# Side-chain recognition of a Saccharibacillus DUF937 protein

The target was a DUF937 domain-containing protein from Saccharibacillus.

Target sequence: MGFNLGGLGDMLGKLQGSGGQGAGGLGGLSEMLNKLPLGELLQKLPLDQLLNSEFLQQHTPFKSAAEMLQKFGIGGTNANDLQNVPPQELDEKVNANTKFGSMQELLQKGLEFMQQRQGK

Starting minibinder sequence: SEEEERLRRSRLRRLERKLGPHSGNVEQGEAYLELAKKAGDEKLARELEKFIKREKEIVIDLMAEFIRVNN

Predicted complex (target, then binder):
Amino acid sequence: MGFNLGGLGDMLGKLQGSGGQGAGGLGGLSEMLNKLPLGELLQKLPLDQLLNSEFLQQHTPFKSAAEMLQKFGIGGTNANDLQNVPPQELDEKVNANTKFGSMQELLQKGLEFMQQRQGK
Amino acid sequence: SEEEERLRRSRLRRLERKLGPHSGNVEQGEAYLELAKKAGDEKLARELEKFIKREKEIVIDLMAEFIRVNN
Repeated sequence: MGFNLGGLGDMLGKLQGSGGQGAGGLGGLSEMLNKLPLGELLQKLPLDQLLNSEFLQQHTPFKSAAEMLQKFGIGGTNANDLQNVPPQELDEKVNANTKFGSMQELLQKGLEFMQQRQGK
Repeated sequence: SEEEERLRRSRLRRLERKLGPHSGNVEQGEAYLELAKKAGDEKLARELEKFIKREKEIVIDLMAEFIRVNN
């Protein structure tokens, strides 16, 4: 009953028991964002703080989140309203209206922009 | 104030230190998941998928807090 498949079962137990032995690097934080589920990112991240006007003006054609939402054809004026839109639709709108290929890339750049300000 | 700025930076550094291990768990978990799928071990693959999902949720929560503290 109990003895599992060789090393794979042991690896699972080790991962669950240790709670994350630190192989992760801080240099890849923004790259990790691309591996995360976009729906949950949109629901949990404070998008109005991440996609602020300063970031948008420097990296997109938009002056504000409200302008971006209007161009995307989405109701609302706050970046947090993006959480109510199907993620595939957001990817299409971002790709069509900015230099970014997906919504996750836009969020990634926003996080990088925020980190650059922190270090300065 | 200068003290408030130092406390904020210390909090951000602690968040970054928490993010590293959980990000590593996502990457290692995904590598193990690929091995489990290749071996045809559907039970182990399901357990790894659950583990990876939980770790991703933790990473997202930490990212959200990092963004809030940074602003």

All structures and outcomes described here came from computational predictions of the interface, not from measurements.

## The binder's nonpolar face

The binder with K56L and I67R was predicted to fall far short of the parent, meaning the best design so far, here the starting one. Both positions lay on binder helix 2. K56 had hydrogen-bonded to the backbone of target K35 and rested against L36 and P37, while I67 had nestled among target L45, P46, L50 and M114. The candidate could not be placed reliably. Leucine cannot make that side-chain hydrogen bond, and arginine brings charge into nonpolar surroundings, so either could have been responsible.

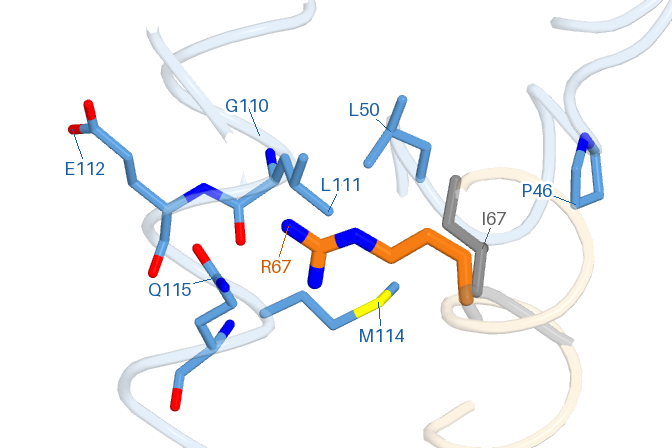
I67R laid onto the earlier design's pose near target P46, L50 and M114, with the old side chain gray, the new one orange and target residues blue. These views use one predicted model apiece and draw its polar contacts as dashes; the discussion ignores those that don't recur across predictions.

The computed verdict on I60F with A64L was a large setback. Binder I60 had lain against target L36, P37, E40, L41 and K44. Phenylalanine lost P37 and E40 and reached L45, which leucine at binder position 64 also touched, as alanine had. Both substitutions added bulk to neighboring turns of helix 2, so crowding was plausible, though neither was tested alone.

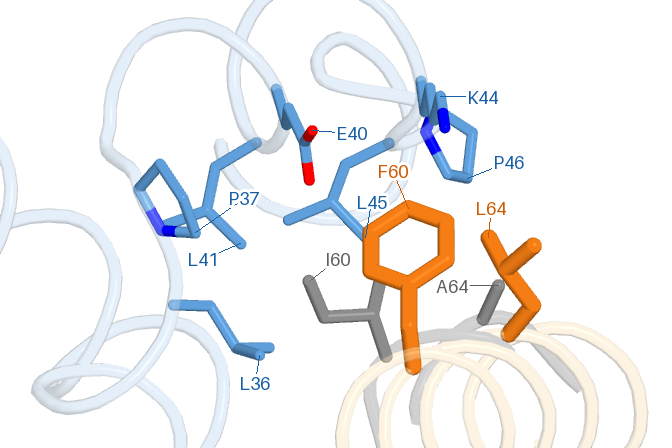
I60F and A64L beside target L36, L41, K44 and L45.

Under L35A and F51Y, predicted affinity held steady. Shortening binder L35, on helix 1, removed its contact with target L8. On helix 2, tyrosine kept the phenylalanine's contact with target L15 and exchanged Q16 for F3 and L12. This region apparently tolerated some repacking.

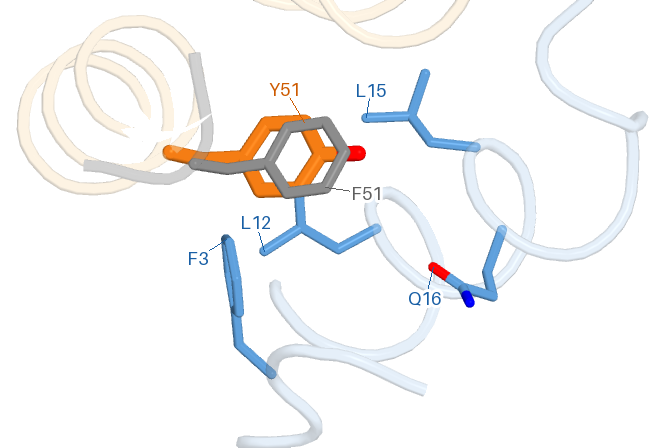
F51Y with target F3, L12, L15 and Q16.

M63R was predicted to make the binder far less potent at binding. The methionine, on helix 2, had fitted among target L29, M32, L33 and L36, whereas the arginine candidate found no dependable pose. Burying a charge is costly without polar partners, and this single substitution suggested that the patch required a nonpolar side chain.

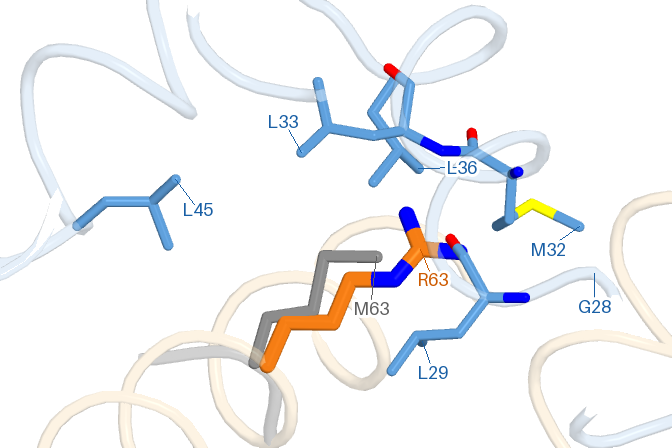
M63R laid onto the earlier design's pose, among target L29, M32, L33 and L36.

## The flanks of the interface

The candidate carrying E27N and L44M matched the parent in predicted binding. Binder E27, on helix 1, had touched target M32 and formed a salt bridge with K35; asparagine offered only a hydrogen bond to K35. Binder L44, on helix 2, had contacted target L8 and L12, but methionine found no stable partner. The pose shifted and binder E30 paired with target K35, perhaps compensating.

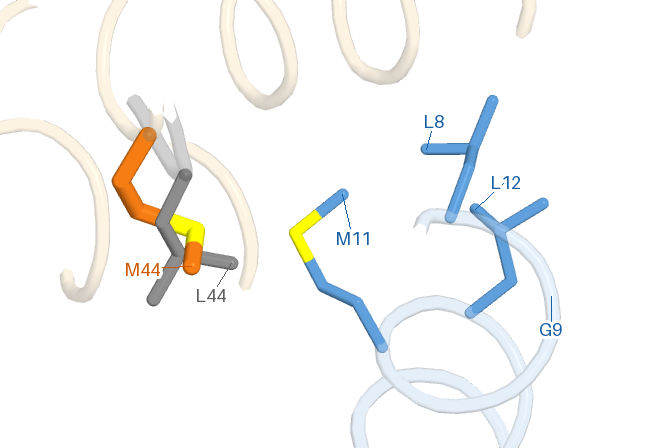
L44M near target L8, M11 and L12.

F66W amounted to a predicted improvement. Near the end of binder helix 2, phenylalanine had touched target L111 and Q115. Tryptophan kept both and added L26 and M114. Its broader ring probably covered more nonpolar surface, bridging parts of the target far apart in sequence, although contacts elsewhere also rearranged. This candidate became the parent.

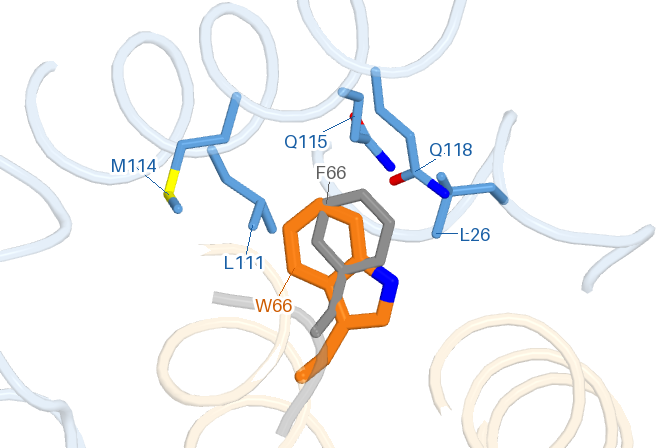
F66W among target L26, L111, M114 and Q115.

With E27N alone, modelled affinity stayed level. In the new parent, binder E27 touched target M32 without bridging to K35. Asparagine traded that contact for a hydrogen bond to K35, suggesting that a negative charge was dispensable here.

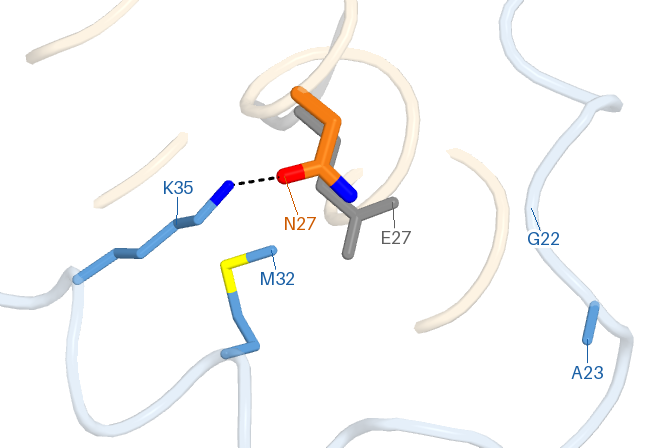
E27N beside target M32 and K35.

L44E was expected to leave the binder about as potent as the parent. The leucine, now against target M11, gave way to a glutamate that touched G7 and hydrogen-bonded to the backbone of L8. Tolerance of a charge suggested that binder position 44 was fairly exposed.

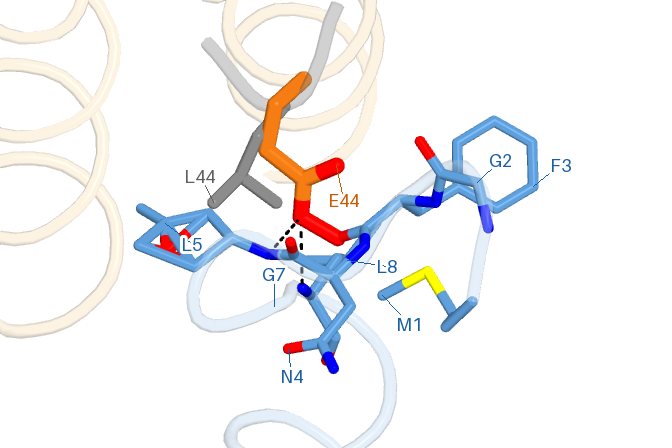
L44E near target L5, G7 and L8.

The binder with S23T was predicted to equal the parent. Serine and threonine at this helix 1 position both rested on target M32, and the added methyl group found no new partner.

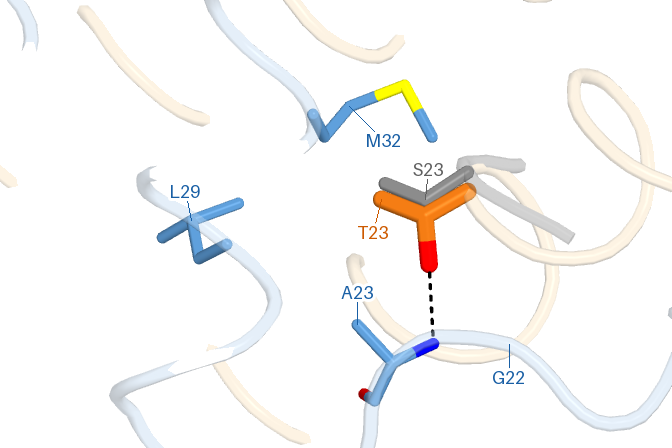
S23T next to target L29 and M32.

E27D came out as a neutral change in the prediction. The shorter aspartate gave up target M32 and formed a salt bridge with K35, while binder E30 lost its own bridge to that lysine. One ion pair seemed simply to replace another.

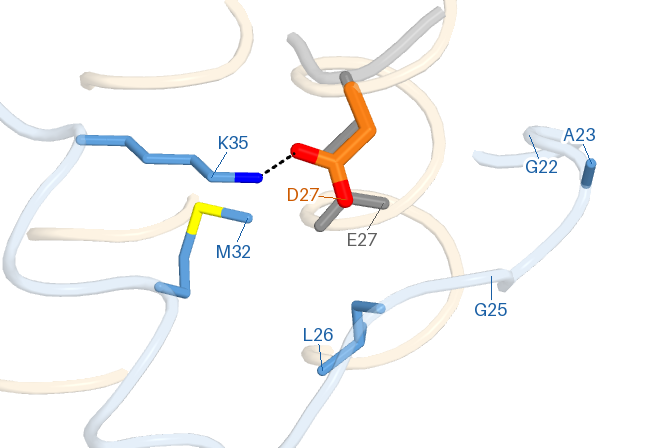
E27D with target M32 and K35.

## The polar rim and the ends of helix 2

Under R9Y and E57D, computed affinity was essentially unchanged. Binder R9, on helix 1, had no lasting target contact, and tyrosine only grazed target Q118. On helix 2, binder E57 had sat close to the similarly charged target E40. Aspartate shortened the side chain but left that potential repulsion in place.

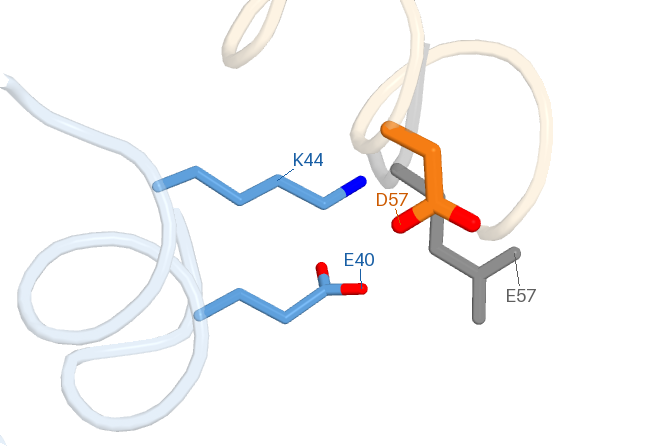
E57D near target E40 and K44.

L44N was predicted to yield an equally potent binder. Asparagine touched target F3 in place of the leucine's M11, further evidence that this position did not need a hydrophobic side chain.

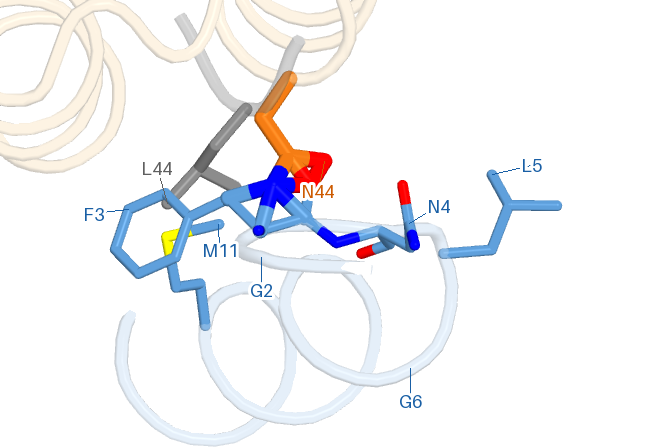
L44N near target F3 and M11.

The candidate with E57S and N70A was predicted to outbind the parent. Serine removed the negative charge beside target E40 and hydrogen-bonded to both E40 and K44. At the tip of binder helix 2, N70 had touched target M114; alanine instead lay against Q118 and hydrogen-bonded to it through the backbone. Binder R8 and L12 also engaged target Q118. Relief of repulsion and a closer fit at the tip were both plausible causes, and could not be separated. Both substitutions passed into the new parent.

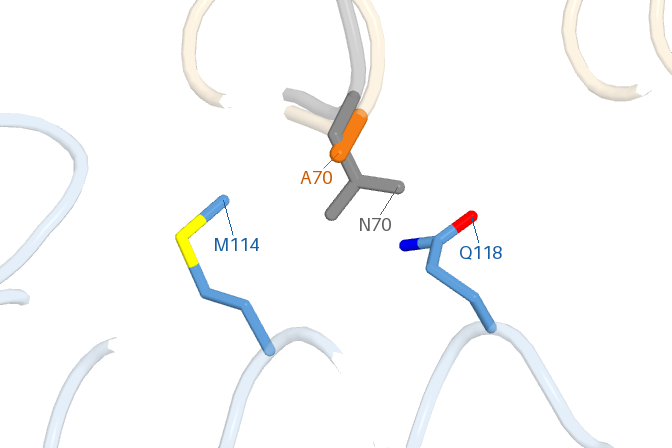
N70A beside target M114 and Q118.

In the model, K43V was a neutral substitution. Neither lysine nor valine at this position early in binder helix 2 kept contact with the target, which probably explained the indifference.

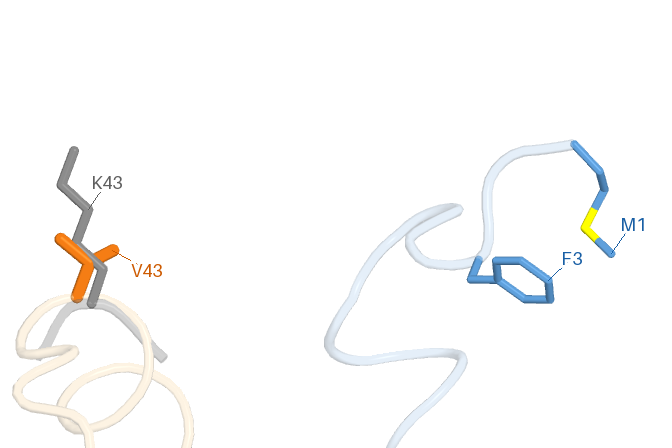
K43V with target M1 and F3.

With F51L, predicted affinity remained where it was. Leucine preserved the phenylalanine's contacts with target L12 and L15 and added Q16. An aliphatic side chain appeared to serve these leucines as well as a ring did.

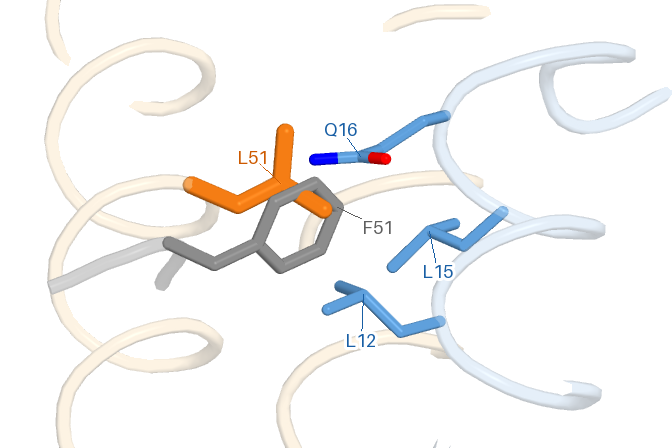
F51L against target L12, L15 and Q16.

S57M with W66E was expected to render the binder less potent. Methionine replaced the serine's hydrogen bonds to target E40 and K44 with packing against P37 and E40. Binder W66 had spanned target L26, L111, M114, Q115 and Q118, but glutamate retained only L26. Losing the ring fitted the earlier gain from F66W, though the lost hydrogen bonds may also have contributed.

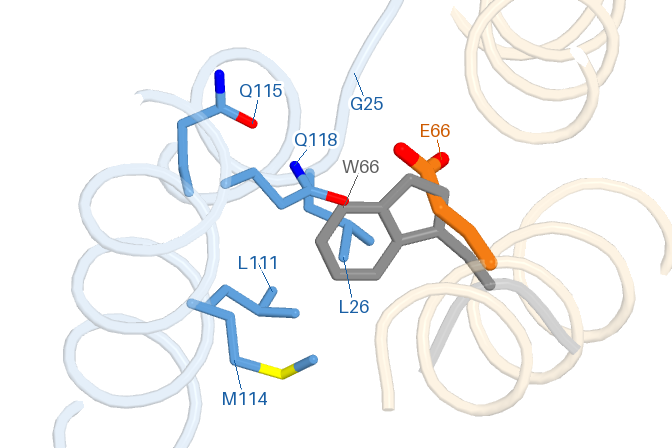
W66E with target L26, L111, M114, Q115 and Q118.

## The surfaces around target M11 and L45

The binder with L44I and F51M was modelled as a match for the parent. Binder L44 had touched target F3 and M11, whereas isoleucine merely brushed L5. Methionine at binder position 51 lost the ring's contacts with target L12 and L15. That so much packing could go with little effect suggested this region contributed little.

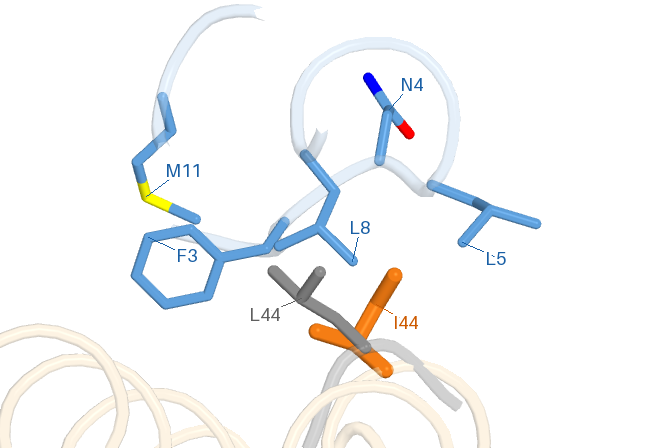
L44I near target F3, L5 and M11.

E30L with A64W was a severe predicted setback. On binder helix 1, E30 had only skimmed target K35, and leucine settled against it. Binder A64 had touched target L45; tryptophan reached P46 as well, but binder D61 lost its packing against target K44, and binder R68 its contact with target P46. The large ring may have displaced its neighbors. This echoed the A64L candidate, although a second substitution clouded both results.

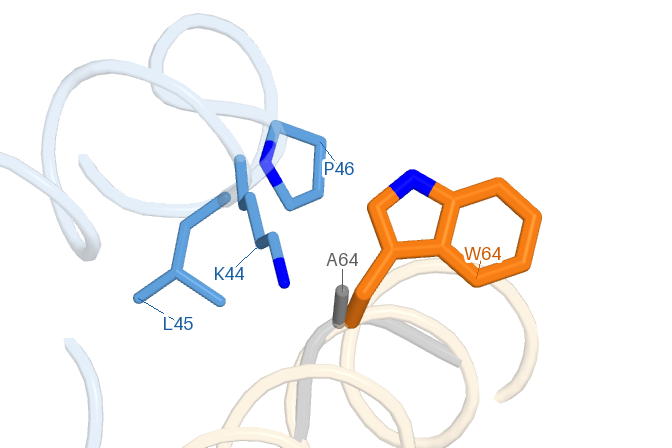
A64W against target K44, L45 and P46.

Under Y32D, computed affinity held steady. The tyrosine, on binder helix 1, had lain across target M11 and L15, while aspartate made only glancing contact with M11. The contacts did not explain the absence of a penalty, but other substitutions facing this stretch of the target had been similarly tolerated.

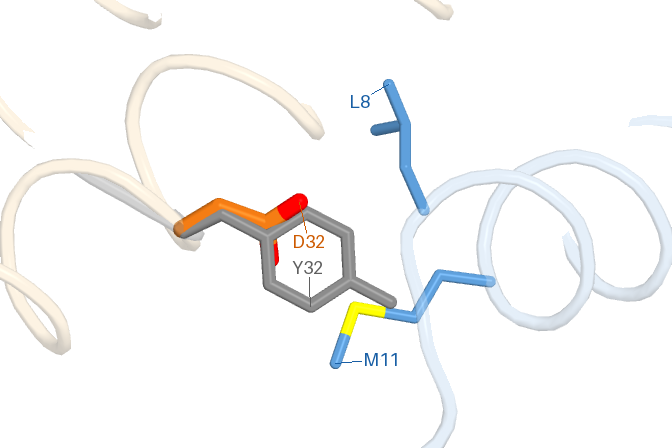
Y32D near target L8 and M11, with the old binder laid onto the new pose.

## What the target asks of a binder

The best design carried E57S, F66W and N70A. It was predicted to bind better than the starting design, with a confidently modelled interface.

Final sequence: SEEEERLRRSRLRRLERKLGPHSGNVEQGEAYLELAKKAGDEKLARELEKFIKREKSIVIDLMAEWIRVAN

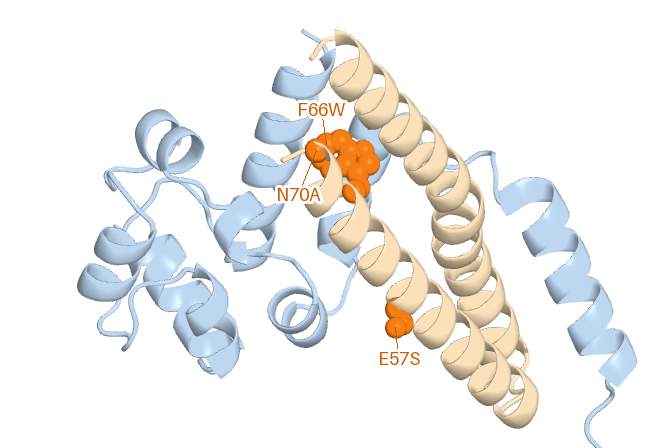
The whole final complex, with the target pale blue, the binder pale orange and side chains that differ from the start as orange spheres.

The predictions favored a closely fitted nonpolar face along the later part of binder helix 2. The clearest evidence supported methionine at position 63, against target L29, L33 and L36, and a large aromatic at 66, where tryptophan linked target L26 to the helix bearing L111 and M114. Paired substitutions suggested, less firmly, keeping binder I60 and I67 and a small residue at 64, opposite target L45.

At the rim, the favored design retained binder K56, hydrogen-bonded to the target backbone. It combined a small, neutral hydrogen-bonding residue at 57, facing target E40 and K44, with alanine at 70 beside target Q118. Binder positions 23, 27 and 43 tolerated the substitutions tried, as did 32, 35, 44 and 51, which faced the target's N-terminal stretch.

The predictions argued most directly against charge at binder position 63. They also cautioned against charge at 66 or 67 and extra bulk at 60 or 64, each seen only alongside another substitution.